The target was a protein-tyrosine-phosphatase from *Williamsia*, one of a family of enzymes that remove phosphate groups from tyrosine residues; the sequence used may be a single domain of it.

Target sequence: MSAPVVPTRILFVCTGNICRSPMAQYFLADRLGAGFSVTSAGTAALTDYPMHVQTERVLRERGIGSVDDFRARYLTADLVAGSDLVIGLSREHRDHATAAAPMSWRRVVTLRELDTYIAGGGALTSTPQIAADRNRDDLDIADPMHQPPVAFDTLAAELDPLIDRLAGWLRG

The site lay mostly on loops, chiefly residues 44 to 52 with Thr15, Ile18, Met145 and His146 nearby, and ran onto short helical stretches containing Val53, Glu56 and Glu92. It mixed greasy and aromatic surface (Leu46, Tyr49, Pro50) with acidic residues (Asp48, Glu56, Asp68, Glu92). The binder was a nanobody, numbered here sequentially along its chain.

Starting binder sequence: QVQLQESGGGLVQAGGSLRLSCAASGSTSNLLHDGWYRQAPGKQREFVAISYDEDTKYAGSVKGRFTISRDNAKNTVYLQMNSLEPEDTAVYYCNVYKDKKQYWGQGTQVTVSA

Backbone model:
């Protein structure tokens, strides 16, 4: 399958699909306009759970509403294959998505390695060529589960600039 | 493996109360999340109450009427259901999450008559 020049179907991946990937999904969707599909899934999802209450709090504090319909779901090969970019919040999420749909591997990245590619002037594409070491520990965004509510504010502060640059890049 | 057994369902008149229990057995150490879900005929399964860490979340339709709680000594999760309405009629399922896997009970029927 040919990769489209401009990615419009964006899939975020984390483990449970209740903390990190829903926050990233809603942050990005809020910044993007019509013409994009931003979704998420989990590698070991709490299927049919709403997003974490602290993720919901963070989103509502930023004026991002309409979050009550979100339901966590398992990552599948079909979800990966149906996406133009698949963005793991960690190396484990990236590797799991690659294993689920190996033919799509060029479209599967971590958020942080994609950010480095964007910061280096990488062209808009569904198949960014990641030149840096893909196994660095600093590619992982920490899981705020089981941490105090402030950990979710820390997560949001970490995601804000990453998602800002991603949204700018996706729009051209 | 975790095995879950729900109990406490039954027939009750509107305005009444029921307490559901979900006993967990098997490898029950470090259970991370507990939840109650329900499925009415012809509808999708929906969450009712979820307990994790220091937080709980309730579906809007049950908030203030239902309370989730846990007795760790008995490895049992409870759902106290007060002020029951006919719209609460459903099969109720418990769910736990451990080691990146969900476990579901077989369900217990709750029927609320007008």
């Amino acid at each position: 399958m040919s990769a489209p020049v401009v990615p419009t179907r964006i899939l975020f991946v984390c483990t449970g699909n209740i903390c990190r990937s829903p926050m990233a999904q809603y942050f990005l969707a809020d910044r993007l306009g019509a013409g994009f599909s931003v979704t998420s899934a989990g590698t070991a999802a709490l299927t049919d759970y709403p997003m974490h209450v602290q993720t919901e709090r963070v989103l509502r504090e930023r004026g991002i509403g309409s979050v009550d319909d979100f339901r966590a779901r398992y990552l599948t090969a079909d979800l990966v294959a149906g996406s133009d970019l698949v963005i793991g919040l960690s190396r484990e999420h990236r590797d799991h998505a690659t294993a689920a749909a190996p033919m799509s591997w060029r479209r599967v990245v971590t958020l942080r390695e994609l950010d480095t590619y964007i910061a280096g002037g990488g062209a808009l594409t569904s198949t960014p060529q990641i030149a840096a070491d893909r196994n660095r520990d600093d590619l992982d965004i920490a899981d705020p589960m089981h941490q105090p509510p402030v950990a979710f504010d820390t997560l949001a502060a970490e995601l804000d600039p990453l998602i800002d640059r991603l949204a700018g890049w996706l729009r051209g | 493996q975790v095995q879950l057994q729900e109990s406490g369902g039954g027939l009750v008149q509107a305005g009444g109360s029921l307490r559901l229990s979900c006993a967990a057995s098997g490898s029950t150490s470090n259970l991370l999340h507990d939840g109650w879900y329900r499925q009415a005929p012809g509808k999708q399964r929906e969450f009712v109450a979820i307990s994790y860490d220091e937080d709980t979340k309730y579906a809007g339709s049950v908030k203030g009427r239902f309370t989730i709680s846990r007795d760790n000594a008995k490895n049992t999760v409870y759902l106290q259901m007060n002020s029951l309405e006919p719209e609460d009629t459903a099969v109720y399922y418990c769910n736990v999450y451990k080691d990146k896997k969900q476990y579901w009970g077989q369900g217990t029927q709750v029927t609320v008559s007008a």

Every structure and every binding outcome described here was computed, and none was measured in a laboratory. Each round's substitutions were made in the parent sequence, the best design so far.

### Round 1: histidine 33 to valine

Binder residue 33 sits in CDR1, where His33 packed against the target's Leu46 and Met145. Judged against the starting design, histidine 33 to valine conferred improved predicted binding, and it was carried forward. Val33 kept Leu46 and exchanged Met145 for Tyr49, while the binder's Gln102 lost a hydrogen bond to the Thr47 side chain. A small nonpolar side chain probably suits this greasy patch better than a polar ring.

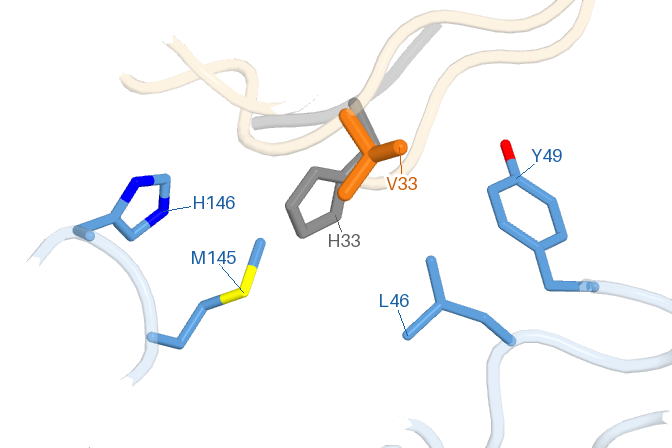
Histidine 33 to valine, with the old side chain in gray, the new one in orange and target residues Leu46, Tyr49, Met145 and His146 in blue. Throughout, dashed lines are the polar contacts of just the one model drawn; a bond that most other predictions lack is treated as absent in the text.

### Round 2: leucine 32 to valine

Leu32, the CDR1 neighbor of Val33, packed on the target's His146. The leucine 32 to valine variant's predicted grip on the target was no tighter or looser than before, so leucine stayed in the parent sequence. Val32 still rested on His146. Both side chains are nonpolar, and the modest difference in size seems to have mattered little.

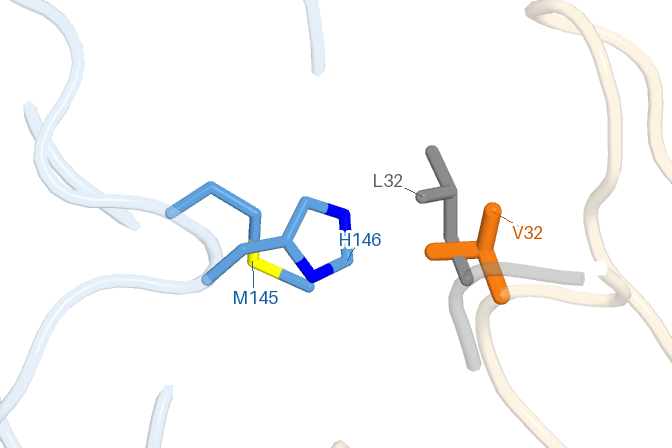
Leucine 32 to valine, shown with target residues Met145 and His146.

### Round 3: tyrosine 97 to methionine

In CDR3, the side chain of Tyr97 hydrogen-bonded to the target's backbone at Ala44 and packed on Ala44 and Leu46. Tyrosine 97 to methionine left the design a much weaker binder by prediction, and it was dropped. The new side chain could not be placed reliably, so its contacts are uncertain. Methionine is nonpolar but has no hydroxyl, and the loss of that group is a plausible cause.

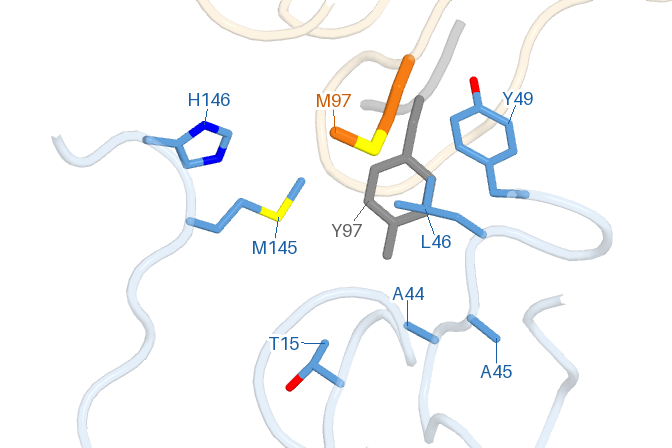
Tyrosine 97 to methionine, shown with target residues Thr15, Ala44, Ala45, Leu46, Tyr49, Met145 and His146.

### Round 4: tyrosine 52 to phenylalanine, asparagine 95 to lysine

Tyr52, in CDR2, packed on the target's Ile18, His52 and Met145. Asn95, in CDR3, hydrogen-bonded to Tyr49 and packed on it. The double variant probably bound far less strongly, according to the predictions, and the parent sequence stood. Phe52 touched Ile18, Tyr49 and His52. Lys95 still packed on Tyr49 but now hydrogen-bonded to the backbone of Thr47, and Gln102 gave up its packing on Thr47 for a hydrogen bond to the backbone of Ala45. The lost hydrogen bond to Tyr49 may have contributed, but the pair cannot be separated here.

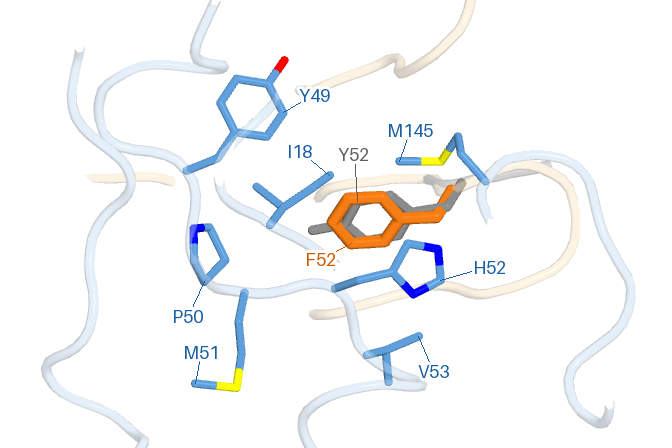
Tyrosine 52 to phenylalanine, shown with target residues Ile18, Tyr49, Pro50, Met51, His52, Val53 and Met145.

### Round 5: tyrosine 52 to arginine

Tyr52 still packed on the target's Ile18, His52 and Met145. Binding was evaluated computationally for tyrosine 52 to arginine, which hurt it badly, and tyrosine was kept. The model gave no trustworthy position for the arginine. A charged, non-aromatic chain is probably a poor substitute beside Ile18 and Met145.

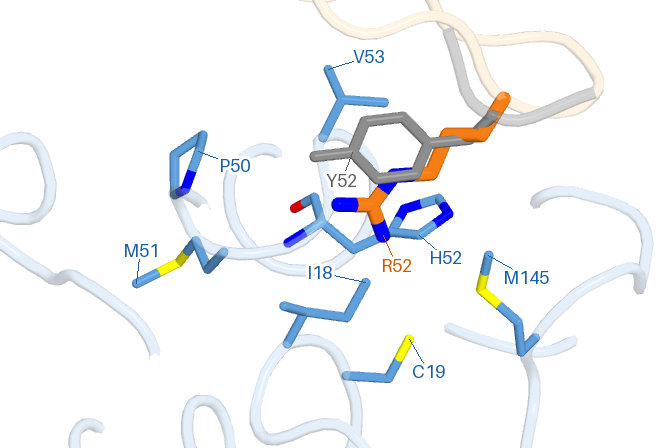
Tyrosine 52 to arginine, laid onto the earlier design's pose, with target residues Ile18, Cys19, Pro50, Met51, His52, Val53 and Met145.

### Round 6: leucine 32 to histidine

Leu32 packed on the target's His146. Honestly, the leucine 32 to histidine mutant looked like a wash in the predictions, and the parent sequence was unchanged. His32 made the same contact, and the binder's Lys57 gained a hydrogen bond to the backbone of Met51 without visible benefit. This position appears to accept a polar ring as readily as a greasy chain.

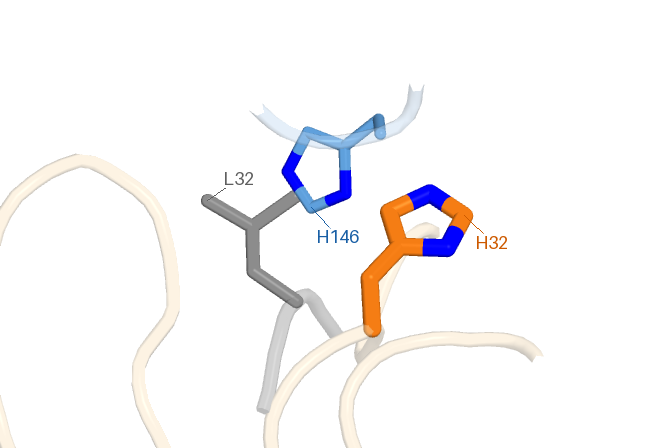
Leucine 32 to histidine, shown with target residue His146.

### Round 7: leucine 32 to glutamate, valine 33 to phenylalanine, tyrosine 97 to tryptophan

In the parent sequence, Leu32 touched the target's His146, Val33 touched Leu46 and Tyr49, and Tyr97 held Ala44 and Leu46. Judged against that parent, the triple substitution conferred diminished predicted binding and was not kept. Glu32 added a hydrogen bond to His146, and Phe33 reached Ile18, Leu46, Tyr49 and Met145, but Trp97 kept only Leu46. The lost hydrogen bond at Ala44 may have outweighed the gains, though the three changes were never separated.

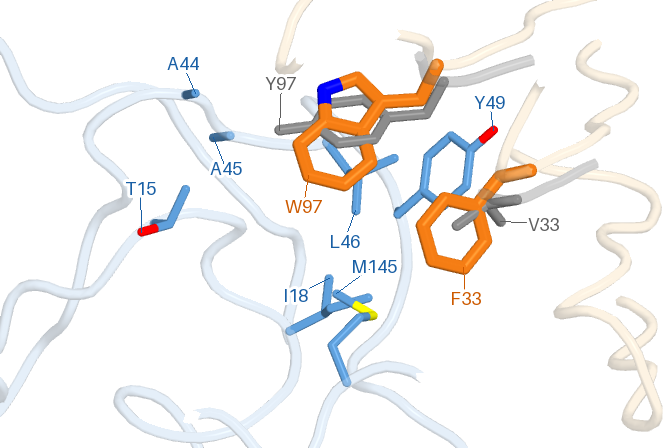
Valine 33 to phenylalanine and tyrosine 97 to tryptophan, shown with target residues Thr15, Ile18, Ala44, Ala45, Leu46, Tyr49 and Met145.

### Round 8: tyrosine 97 to valine

Tyr97 hydrogen-bonded to the backbone of the target's Ala44 and packed on Ala44 and Leu46. The tyrosine 97 to valine variant's predicted grip was much looser than before, and tyrosine remained. Val97 touched only Leu46. Val33 also lost its packing on Leu46, and Lys100 lost its salt bridge with Glu92, while Lys57 gained a hydrogen bond to the backbone of Met51. Valine is smaller and cannot hydrogen-bond through its side chain, which probably explains much of the loss.

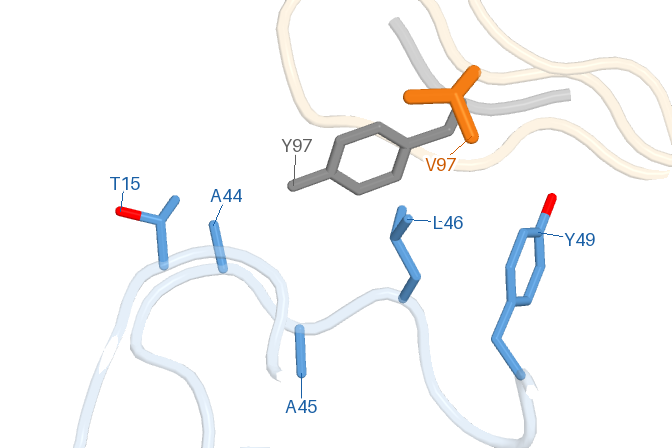
Tyrosine 97 to valine, shown with target residues Thr15, Ala44, Ala45, Leu46 and Tyr49.

### Round 9: leucine 32 to methionine, glycine 35 to alanine, tyrosine 97 to aspartate

Leu32 packed on the target's His146, Gly35 made only slight contact with Tyr49, and Tyr97 held Ala44 and Leu46. Together these substitutions left a much weaker binder by prediction, and none was retained. No new side chain had a dependable position. Aspartate's negative charge and missing ring fit poorly beside Leu46, a possible but unisolated cause.

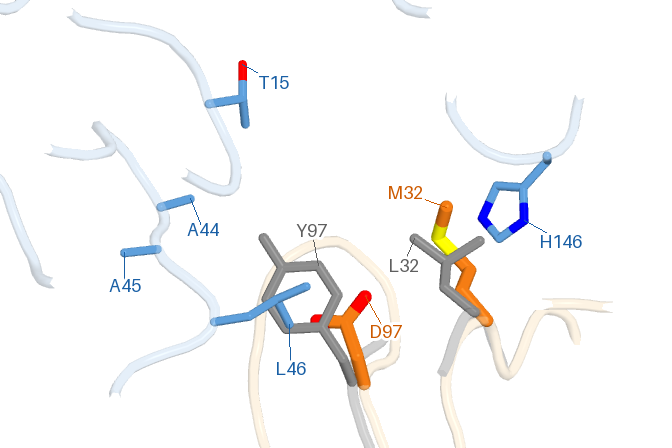
Tyrosine 97 to aspartate and leucine 32 to methionine, shown with target residues Thr15, Ala44, Ala45, Leu46 and His146.

### Round 10: tyrosine 97 to phenylalanine

This substitution removed only the hydroxyl from Tyr97, whose side chain hydrogen-bonded to the backbone of the target's Ala44 and packed on Ala44 and Leu46. The variant probably bound far less strongly, the predictions indicated, and the parent sequence was retained. Phe97 kept both packing contacts and lost the hydrogen bond. With the ring preserved, the missing hydroxyl is the likeliest reason.

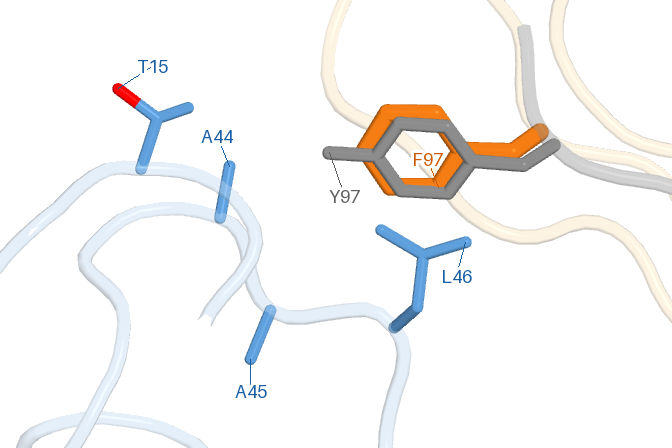
Tyrosine 97 to phenylalanine, shown with target residues Thr15, Ala44, Ala45 and Leu46.

### Round 11: tyrosine 52 to isoleucine, lysine 57 to tyrosine, tyrosine 97 to valine

Tyr52 packed on the target's Ile18, His52 and Met145; Lys57 packed on Pro50 and formed a salt bridge with Glu56; Tyr97 held Ala44 and Leu46. Binding was evaluated computationally for the triple variant, and the combination hurt it severely, so all three were discarded. None of the new side chains was placed with confidence. Tyrosine 97 to valine was already harmful alone, and losing lysine's positive charge near Glu56 may have added to the damage.

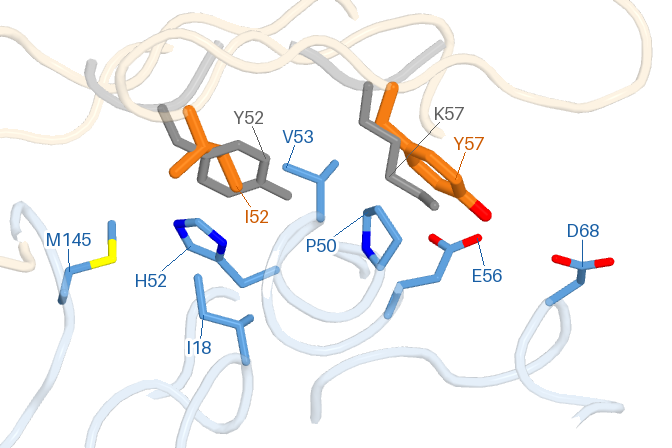
Tyrosine 52 to isoleucine and lysine 57 to tyrosine, shown with target residues Ile18, Pro50, His52, Val53, Glu56, Asp68 and Met145.

### Round 12: aspartate 34 to glycine, isoleucine 50 to glutamate, asparagine 95 to phenylalanine

Asp34 lightly brushed the target's Tyr49, Ile50 packed on Tyr49 and Pro50, and Asn95 packed on Tyr49 and hydrogen-bonded to it. Honestly, the triple mutant looked like a large step backward in the predictions, and the parent sequence stayed. The new contacts could not be resolved. Placing a charge at 50 and removing asparagine's polar group at 95 are both plausible causes, but neither was isolated.

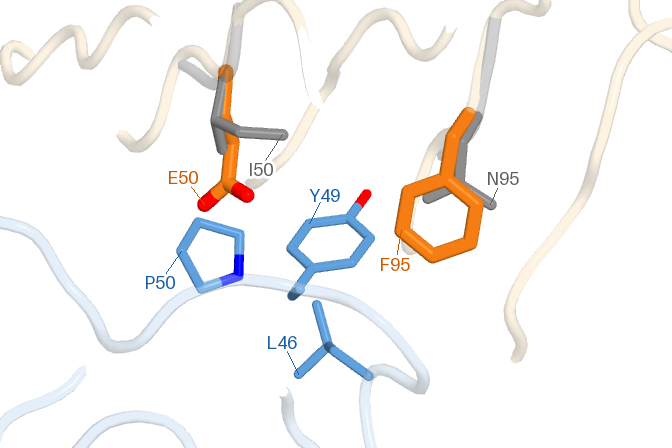
Isoleucine 50 to glutamate and asparagine 95 to phenylalanine, laid onto the earlier design's pose, with target residues Leu46, Tyr49 and Pro50.

### Round 13: tyrosine 52 to asparagine

Tyr52 packed on the target's Ile18, His52 and Met145. Judged against the parent sequence, tyrosine 52 to asparagine conferred greatly diminished predicted binding and was set aside. Asn52 had no reliable placement. It is small, polar and without a ring, so it probably could not replace tyrosine's broad packing.

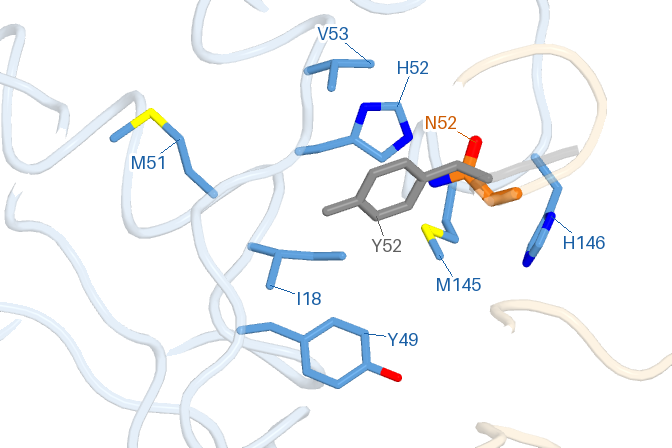
Tyrosine 52 to asparagine, shown with target residues Ile18, Tyr49, Met51, His52, Val53, Met145 and His146.

### Round 14: leucine 32 to lysine, isoleucine 50 to phenylalanine, tyrosine 97 to glycine

Leu32 packed on the target's His146, Ile50 on Tyr49 and Pro50, and Tyr97 held Ala44 and Leu46. The triple variant's predicted grip was far looser than before, and nothing was carried forward. All three new side chains were poorly defined. Glycine 97 has no side chain to replace tyrosine's contacts, a likely contributor, though the effects at 32 and 50 remain unknown.

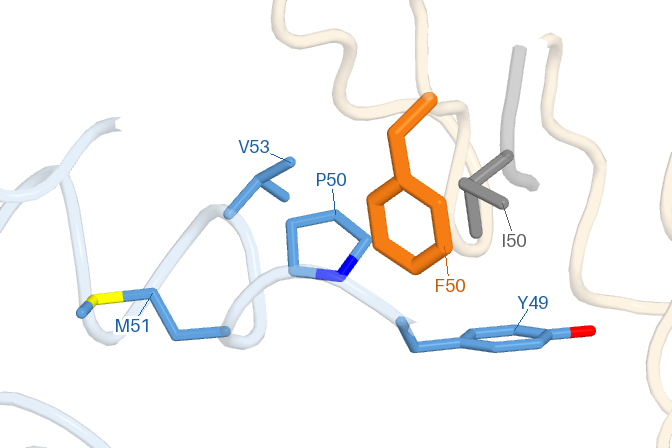
Isoleucine 50 to phenylalanine, shown with target residues Tyr49, Pro50, Met51 and Val53.

### Round 15: valine 33 to methionine, tyrosine 97 to valine

Val33 packed on the target's Leu46 and Tyr49, and Tyr97 held Ala44 and Leu46. The two substitutions left a weaker binder by prediction, so the parent sequence stood. Met33 added Met145 to its contacts, and Tyr52 gained a hydrogen bond to the backbone of Val53. Val97, however, kept only Leu46, and Lys100 lost its salt bridge with Glu92. The extra packing probably did not make up for losing tyrosine's hydrogen bond.

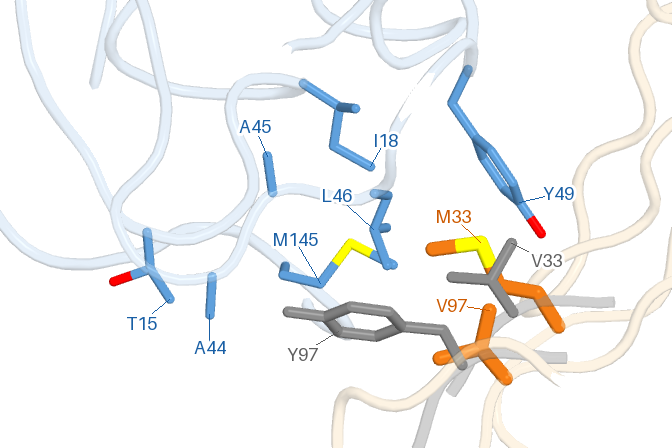
Valine 33 to methionine and tyrosine 97 to valine, shown with target residues Thr15, Ile18, Ala44, Ala45, Leu46, Tyr49 and Met145.

### Round 16: serine 29 to glycine, tyrosine 52 to phenylalanine

Ser29, in CDR1, had no steady contact with the target, while Tyr52 packed on Ile18, His52 and Met145. The double variant probably bound much more strongly, according to the predictions, and both substitutions entered the parent sequence. Gly29 also made no steady contact. Phe52 packed on Ile18, Tyr49, His52 and Val53, giving up Met145. A purely nonpolar ring may suit this pocket, but glycine 29 could have contributed indirectly.

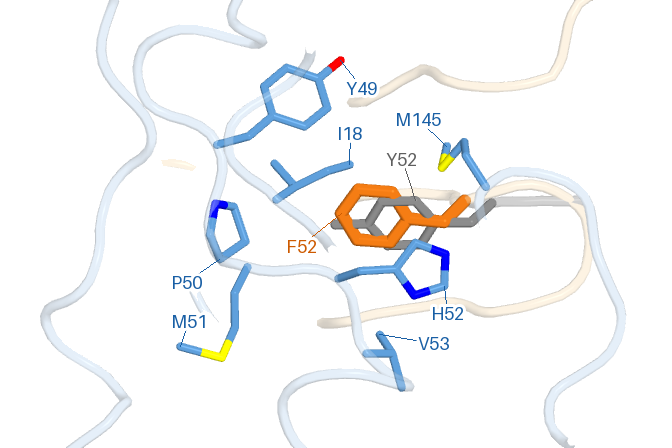
Tyrosine 52 to phenylalanine, shown with target residues Ile18, Tyr49, Pro50, Met51, His52, Val53 and Met145.

### Round 17: leucine 32 to arginine, threonine 56 to isoleucine, tyrosine 58 to leucine

Leu32 packed on the target's His146, Thr56 grazed Val53, and Tyr58 had no steady contact; the last two lie in CDR2. Binding was evaluated computationally for the triple variant, which helped it, and all three substitutions were carried forward. Arg32 still packed on His146, Ile56 still only grazed Val53, and Leu58 remained without steady contact, while Lys57 lost its packing on Pro50. These contacts do not explain the gain, and no single change can be credited.

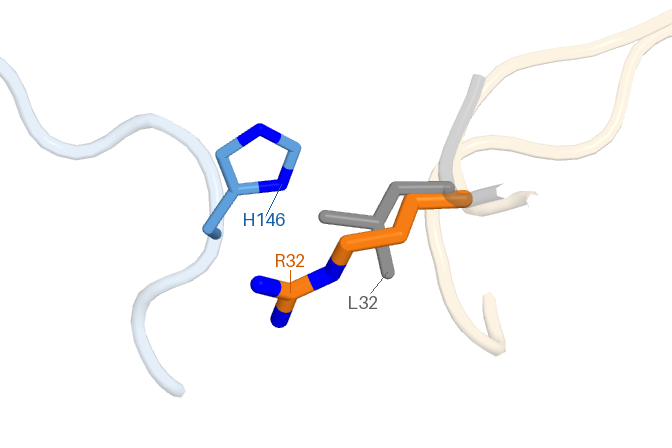
Leucine 32 to arginine, shown with target residue His146.

### Round 18: glycine 35 to aspartate

Gly35, in CDR1, made only slight contact with the target's Tyr49. Honestly, the glycine 35 to aspartate mutant looked like a large step backward in the predictions, and glycine was kept. Asp35 formed a hydrogen bond to Tyr49 and Lys57 regained Pro50, but Arg32 lost His146, Val33 lost Tyr49 and Asp55 lost Gln54. A larger, charged side chain probably disturbed its surroundings more than one hydrogen bond could repay.

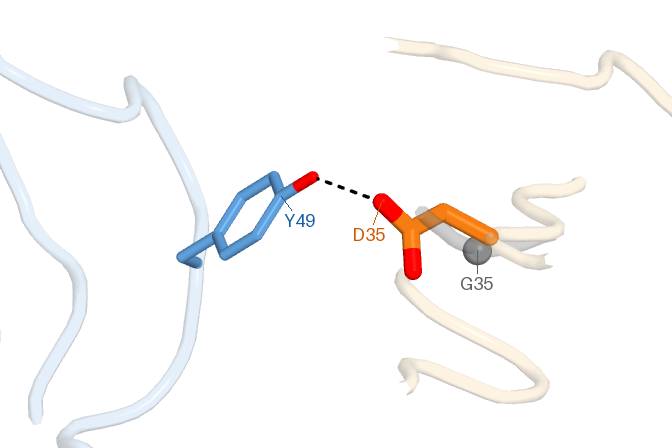
Glycine 35 to aspartate, shown with target residue Tyr49.

### The final design

The best design was the parent sequence from round 17, carrying glycine 29, arginine 32, valine 33, phenylalanine 52, isoleucine 56 and leucine 58. It was predicted to bind far better than the starting design, with a confidently modelled interface.

Final binder sequence: QVQLQESGGGLVQAGGSLRLSCAASGSTGNLRVDGWYRQAPGKQREFVAISFDEDIKLAGSVKGRFTISRDNAKNTVYLQMNSLEPEDTAVYYCNVYKDKKQYWGQGTQVTVSA

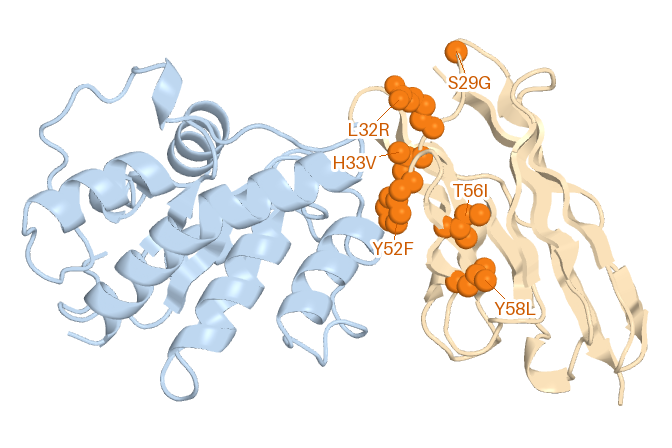
The whole final complex, with the target in pale blue, the binder in pale orange and the side chains that differ from the start as orange spheres.

### What this target wants from a binder

The predictions favored tyrosine at 97 most consistently. Its ring packed on the target's Leu46 and its side chain hydrogen-bonded to the backbone of Ala44. Methionine, valine and phenylalanine each failed alone, and tryptophan, aspartate and glycine appeared only in losing combinations.

Position 52 favored an aromatic side chain against Ile18 and His52. Arginine and asparagine failed alone, and isoleucine failed in company. Phenylalanine lost alongside lysine 95 but won alongside glycine 29, so its own share is likely but unproven.

At 33, valine beat histidine against the greasy surface around Leu46; larger nonpolar residues were tried only with changes at 97. Position 32 was tolerant: valine and histidine matched leucine, and arginine belonged to a winning set. Glycine at 35 is best left alone, since aspartate there was strongly unfavorable.

Other advice is more tentative. Asparagine 95, facing Tyr49, and isoleucine 50, on Tyr49 and Pro50, are best kept, because their replacements appeared only in losing combinations. Lysine 57 formed salt bridges with Glu56 and Asp68 in the final model, so a positive charge there looks sensible. Above all, the predictions advise against trading the hydrogen bond at Ala44 for extra packing elsewhere.